# Redesigning a minibinder against an Rrf2 family transcriptional regulator

The target is an Rrf2 family transcriptional regulator from candidate division WOR_3 bacterium SM23_60.

Target sequence: MKLMTRSRYAIRALLELAKQPPGEVLSLSIIAKRQRIKPNYLEQILFRLRQANLIKGKKGPGGGFFLARDPKKIRLKDIFDSVGETTAPLQCLLGKADKYCARVTPCPMQECWHELKSELDLFFSKHTLNDMCSRKTTLKKE

Starting binder sequence: GLSPSAEAELRAAQAQFRPAIIPVIVLRLLGLDFEDPEIQAYIQRQADKISDADLREIFFDFVRQ

Predicted complex (target, then binder):
Amino acid sequence: MKLMTRSRYAIRALLELAKQPPGEVLSLSIIAKRQRIKPNYLEQILFRLRQANLIKGKKGPGGGFFLARDPKKIRLKDIFDSVGETTAPLQCLLGKADKYCARVTPCPMQECWHELKSELDLFFSKHTLNDMCSRKTTLKKE
Amino acid sequence: GLSPSAEAELRAAQAQFRPAIIPVIVLRLLGLDFEDPEIQAYIQRQADKISDADLREIFFDFVRQ
């Protein structure tokens, strides 16, 4: 299972919508092209974002999607929850955990993985879509 | 269980891993191009903070996702 793939694509789609003037829409095809996301996969993600009231759709000619909330009011945690993705980083590590957690009770590495998840959850609860917009701009200028 | 020295080594490795991986996870969420040489150099600098070779391999497995 790829780590945070649904959330990564959801954030990228939401960042595209956040670039638009308030109320202006982007079609699925434009978002998919700009972010290089398979349209069928993006459609599944946009469906979940709409179900969670993070975006709205506009039907008809010139239709598409737009943000349902101010980017300052969309926490990263809200995005993760909307696409049903775990912040648990460790599934892909279980095959290698034997070096760090085998035969030890309680497992010291298991505590480390819980601490990592807690740190990520805290970050995602504190930061918003708007913060990701600003952070991306700052990193590109450096 | 683990000896006191093995516990210290494990704890030190854990302390290196989390600060190294968190900023890379954030860069991935931002949609930055991980094929960019500057991003690759940044990723390598974070990996270099991890002294344990198995944890460095796990770090790169995360990055490839």
């Amino acid at each position: 299972m790829k780590l945070m793939t649904r959330s990564r694509y959801a954030i990228r789609a939401l960042l595209e919508l956040a670039k638009q003037p308030p109320g202006e829409v982007l079609s699925l095809s434009i978002i998919a092209k700009r972010q290089r996301i398979k349209p069928n996969y993006l459609e599944q993600i946009l469906f979940r974002l709409r179900q969670a009231n993070l975006i709205k759709g506009k039907k008809g000619p010139g239709g598409g999607f737009f943000l349902a909330r101010d980017p300052k009011k969309i926490r990263l945690k809200d995005i993760f929850d909307s696409v049903g993705e775990t912040t648990a980083p460790l599934q892909c590590l279980l095959g290698k955990a034997d070096k760090y957690c085998a035969r030890v009770t309680p497992c010291p590495m298991q505590e480390c993985w819980h601490e990592l998840k807690s740190e990520l959850d805290l970050f995602f609860s504190k930061h918003t879509l708007n913060d990701m917009c600003s952070r991306k701009t700052t990193l590109k200028k450096e | 269980g683990l000896s006191p020295s093995a516990e210290a080594e494990l704890r030190a490795a854990q302390a290196q891993f989390r600060p190294a991986i968190i900023p890379v996870i954030v860069l991935r969420l931002l949609g930055l191009d991980f094929e960019d040489p500057e991003i690759q150099a940044y990723i390598q600098r974070q990996a270099d903070k991890i002294s344990d070779a198995d944890l460095r391999e796990i770090f790169f497995d995360f990055v490839r996702q």

Every structure and binding outcome here is a computer prediction, not a measurement.

## L to M at position 29

Replacing L with M at position 29, in the binder's first helix, is predicted to weaken binding. The leucine packs against the target's R8, I11, F80 and F124. The methionine design has no reliable modelled pose, so its contacts are unknown, though a branched side chain may fill this largely hydrophobic site better than a flexible one.

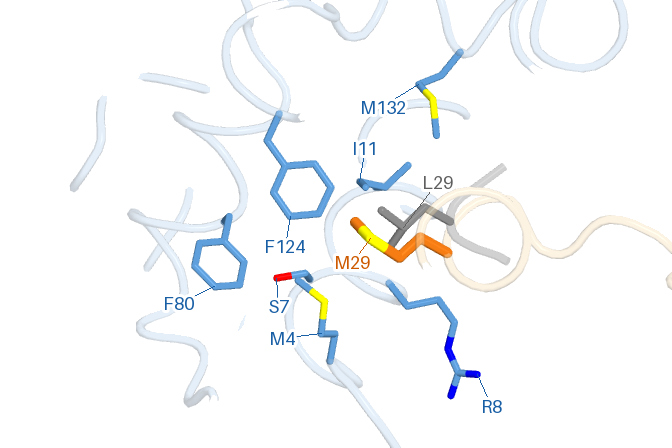
L to M at position 29 near the target's R8, I11, F80 and F124, with the old side chain gray, the new one orange and target residues blue. These views use one predicted model apiece and draw its polar contacts as dashes; the description keeps to bonds found in a majority of the models.

## R to Y at position 28

With R to Y at position 28, also in the first helix, predicted affinity increases. The arginine lies against the target's R8, putting like charges together. Tyrosine still packs on R8, but also rests on the target's M1 and hydrogen-bonds to the backbone of M1 and L3. These new contacts probably help, perhaps along with relief of the repulsion. This design becomes the parent sequence.

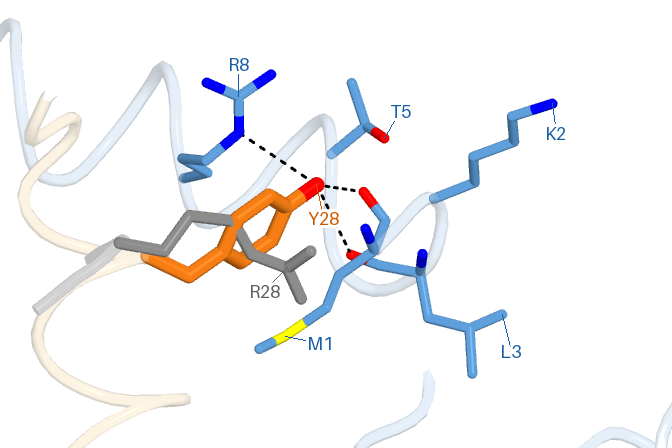
R to Y at position 28, with the target's M1, L3 and R8.

## R to G at position 18

The design with R to G at position 18 is far less likely to bind, by the model. This first-helix arginine lies along the target's C112, E115, L116 and E119, forming a salt bridge with E119. The glycine design cannot be placed with confidence. Glycine offers neither packing nor charge and tends to destabilize helices, and any of these could contribute.

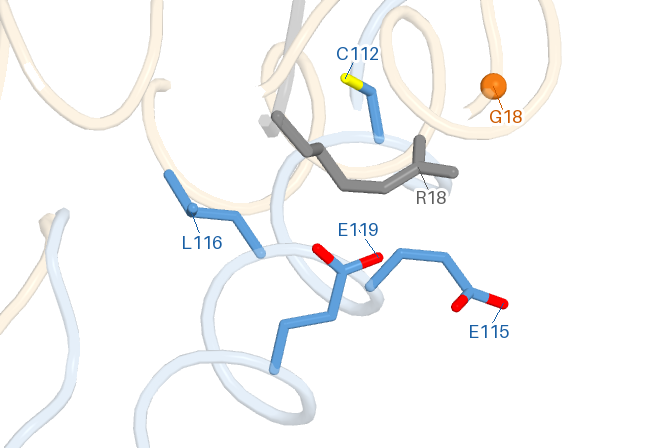
R to G at position 18, laid onto the parent's pose beside the target's C112, E115, L116 and E119.

## L to E at position 32

Changing L to E at position 32, in the loop after the first helix, is favored by the calculation. Leucine only packs against the target's K136. Glutamate keeps that contact, reaches K140 and forms salt bridges with both lysines, so complementary charge is a likely explanation. The binder's Y42 and R45 also gain contacts with K140. The replacement joins Y28 in the parent sequence.

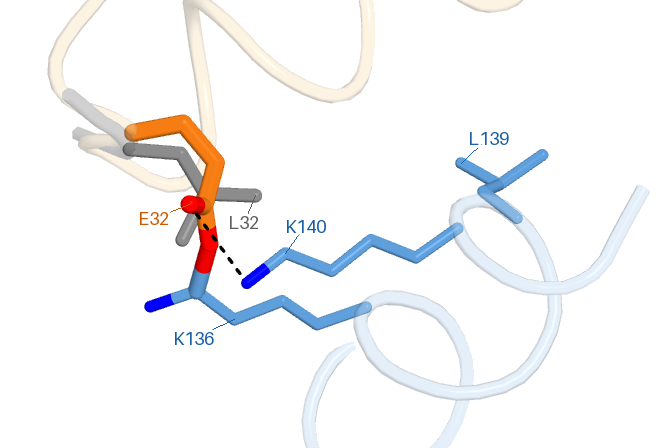
L to E at position 32, with the target's K136, L139 and K140.

## Y to E at position 28

The design carrying Y to E at position 28 is predicted to bind much more weakly. Glutamate still touches the target's M1 and R8, and even forms a salt bridge with R8, but the hydrogen bonds to the backbone of M1 and L3 disappear. Since tyrosine beats both a positive and a negative residue here, its ring and hydrogen bonding appear to matter more than charge. Y28 stays.

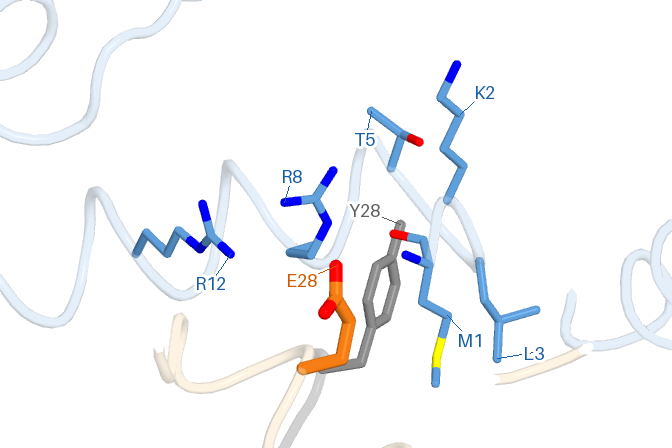
Y to E at position 28, with the target's M1, L3 and R8.

## P to R at position 19

Replacing P with R at position 19 outperforms the parent sequence in silico. Neither residue makes a lasting contact with the target. Elsewhere, the binder's F62 gains packing on the target's M1, while the binder's Q14 loses it on M109, which does not clearly explain the result. Proline lacks the backbone NH needed for helical hydrogen bonding, so removing it may steady the first helix. The parent sequence now carries R19, Y28 and E32.

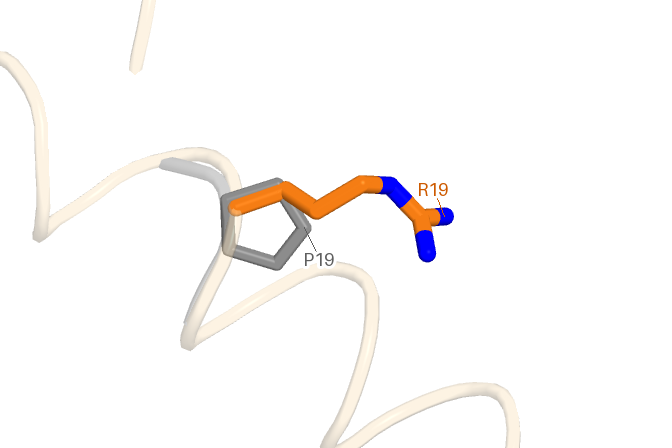
P to R at position 19, with no target residue near enough to draw.

## L to E at position 27

With L to E at position 27, predicted affinity decreases sharply. The first-helix leucine packs on the target's L139. Glutamate keeps that contact and adds a salt bridge to R135, but the binder's E32 loses its bridge to K136, and its I39 and R45 lose their contacts with K140. A charge here may disturb the neighboring interactions at a cost the new bridge cannot repay.

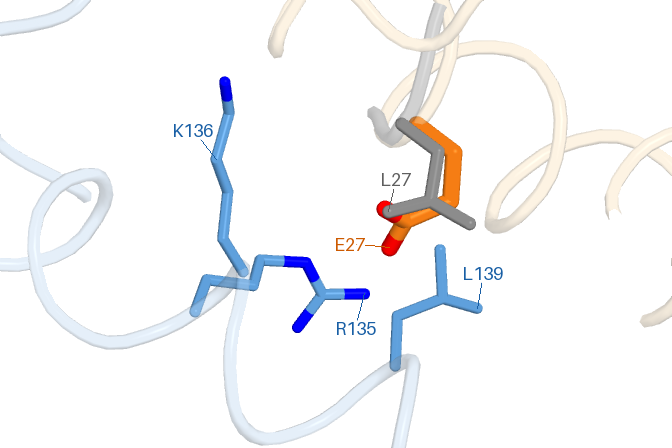
L to E at position 27, with the target's R135, K136 and L139.

## P to R at position 23

Changing P to R at position 23 leaves predicted affinity about the same. The proline, in the first helix, only grazes the target's L139, whereas arginine forms a salt bridge with the target's E142. A bridge to a loop residue at the end of the chain may be worth little, and removing a helical proline evidently does not always help. The parent keeps P23.

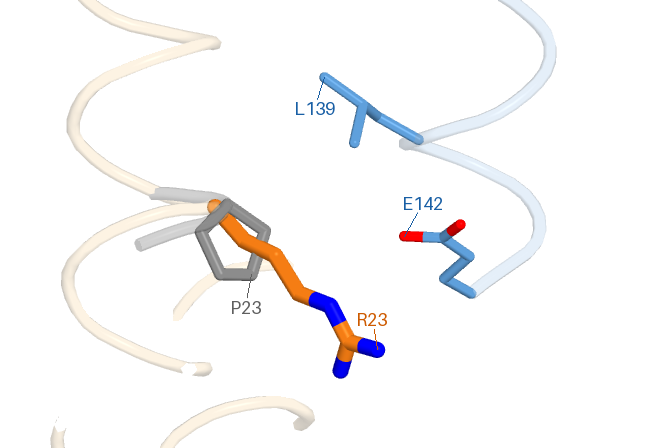
P to R at position 23, with the target's L139 and E142.

## A to E at position 8

The calculation shows no real preference for or against A to E at position 8. Neither side chain, early in the binder's first helix, engages the target consistently, which fits the neutral result. The replacement is not carried forward.

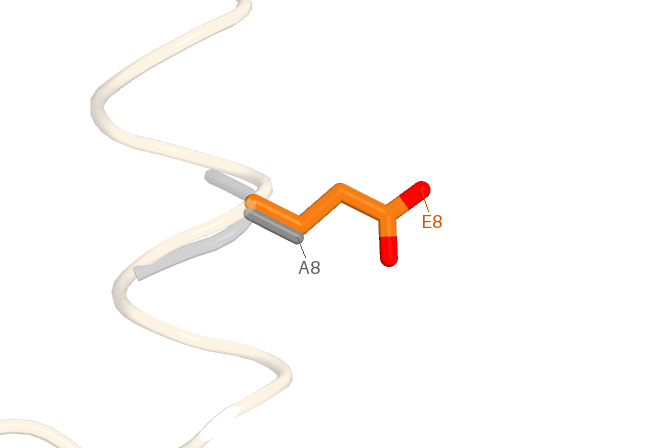
A to E at position 8, with no target residue within drawing range.

## F to W at position 62

Replacing F with W at position 62, in the third helix, is disfavored by the calculation. Phenylalanine nestles among the target's M1, L3, P89, L90 and W113. Tryptophan trades that packing for a hydrogen bond to the backbone of P89, and the binder's Y28 and F34 also lose contact with M1. The larger ring seems to fit this hydrophobic cluster poorly.

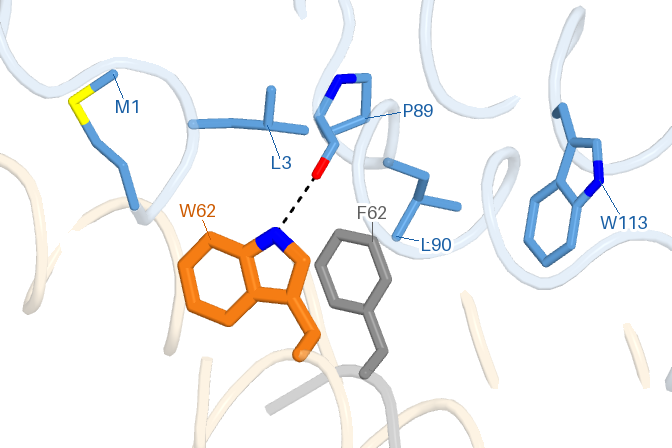
F to W at position 62, with the target's M1, L3, P89, L90 and W113.

## I to E at position 25

The design with I to E at position 25 underperforms in silico. The first-helix isoleucine packs against the target's L120. Glutamate touches both L120 and M1, but its charge finds no partner, and the binder's Y28 loses its hydrogen bond to the target's L3 backbone. Drawing a carboxylate out of water into nonpolar surroundings is probably costly.

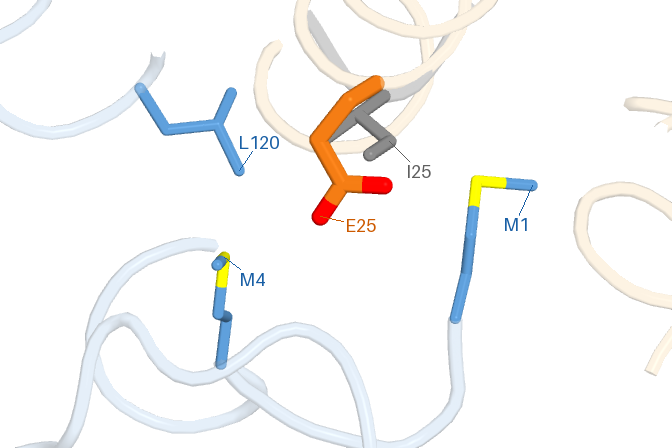
I to E at position 25, with the target's M1, M4 and L120.

## L to P at position 30

Putting P in place of L at position 30 makes the design much less likely to bind, by the model. Leucine, late in the first helix, lies against the target's M132, R135 and K136. Proline gives up this patch and merely brushes I11, R12 and L15. The binder's L29 also loses contact with the target's R8, and E32 loses its bridge to K140, suggesting that proline distorts the helix end as well as removing packing.

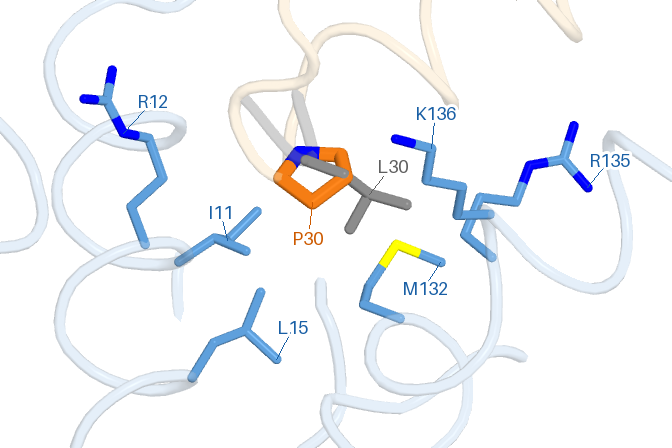
L to P at position 30, with the target's I11, R12, L15, M132, R135 and K136.

## V to I at position 26

With V to I at position 26, the design is predicted to bind about as tightly as its parent. The first-helix valine packs on the target's F123 and L139, and isoleucine retains the F123 contact. Either branched hydrophobic residue appears adequate, and the parent keeps V26.

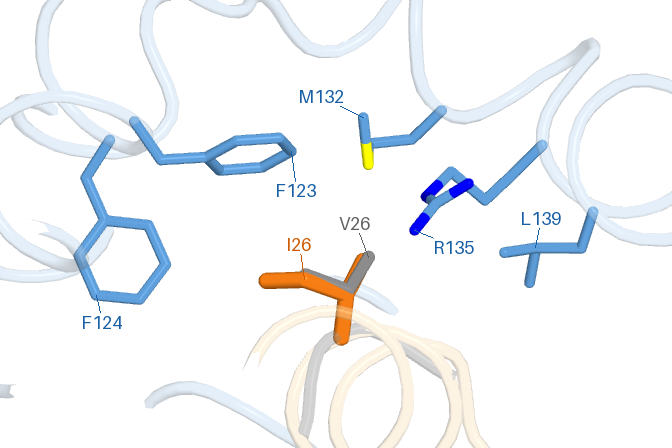
V to I at position 26, with the target's F123, R135 and L139.

## L to F at position 27

Changing L to F at position 27 lowers predicted affinity. Phenylalanine packs on the target's L139, as leucine does, and extends to K140. However, the binder's I39 and R45 lose their contacts with K140, just as they do with glutamate here. Leucine may suit the position because it covers L139 without displacing those neighbors.

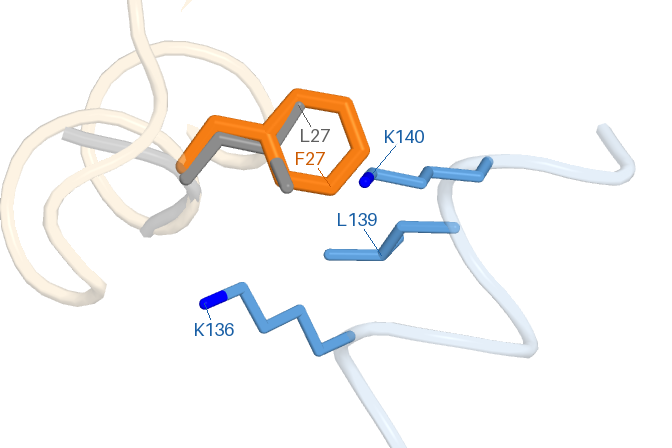
L to F at position 27, with the target's K136, L139 and K140.

## V to S at position 26

Replacing V with S at position 26 is strongly disfavored by the calculation. Where valine packs against the target's F123 and L139, serine makes only glancing contact with them and with M132 and R135. Given that isoleucine is tolerated, this position probably needs more nonpolar bulk than serine supplies.

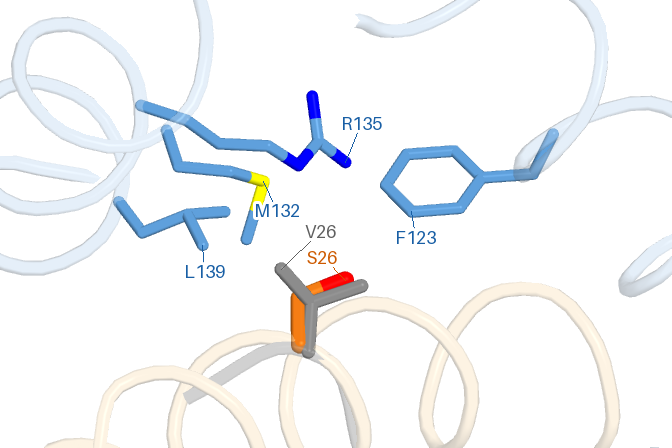
V to S at position 26, with the target's F123, M132, R135 and L139.

## I to V at position 21

The design with I to V at position 21 performs about as well as its parent in silico. Both first-helix residues pack on the target's L116, so isoleucine's extra carbon seems dispensable. The parent sequence is unchanged.

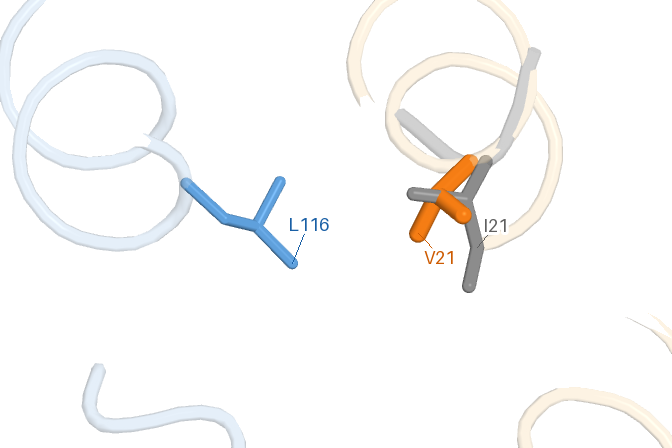
I to V at position 21, with the target's L116.

## The final design

The best design overall combines P to R at position 19, R to Y at position 28 and L to E at position 32. It is predicted to bind much more tightly than the starting binder, and its interface is modelled with confidence.

Final binder sequence: GLSPSAEAELRAAQAQFRRAIIPVIVLYLLGEDFEDPEIQAYIQRQADKISDADLREIFFDFVRQ

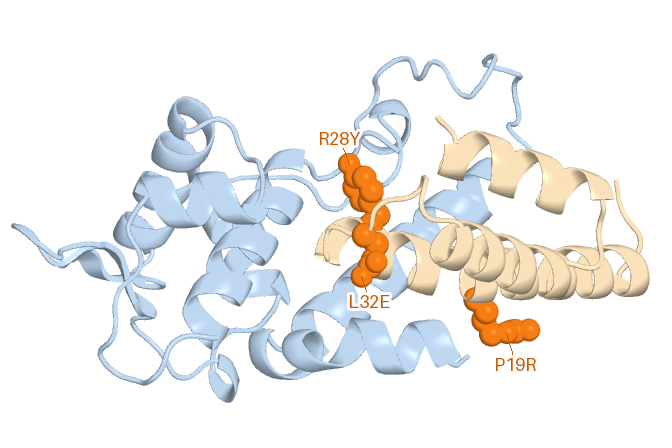
The whole final complex, with the target pale blue, the binder pale orange and the side chains that differ from the start as orange spheres.

## What this target wants from a binder

The predictions favor a first helix that presents aliphatic side chains to the target. The binder's position 21 takes I or V against L116, and position 26 takes V or I against F123. I25 covers the target's L120, L27 meets L139, L29 sits against F80 and F124, and L30 lies on M132, R135 and K136.

Around the target's M1 and L3, the calculation prefers aromatic residues: tyrosine at binder position 28 for packing and backbone hydrogen bonds, and phenylalanine at 62, which also reaches P89, L90 and W113. Complementary charges are favored on either side of the hydrophobic stretch, with the binder's R18 facing E115 and E119, and its E32 facing K136 and K140. At position 19, which makes no steady contact, arginine is preferred to proline.

The predictions argue against glycine at binder position 18, serine at 26, methionine at 29, proline at 30 and larger aromatic replacements at 27 or 62. They also disfavor glutamate at 25, 27 and 28, even where it gains a salt bridge. A new contact is best judged together with the contacts that it and its neighbors give up.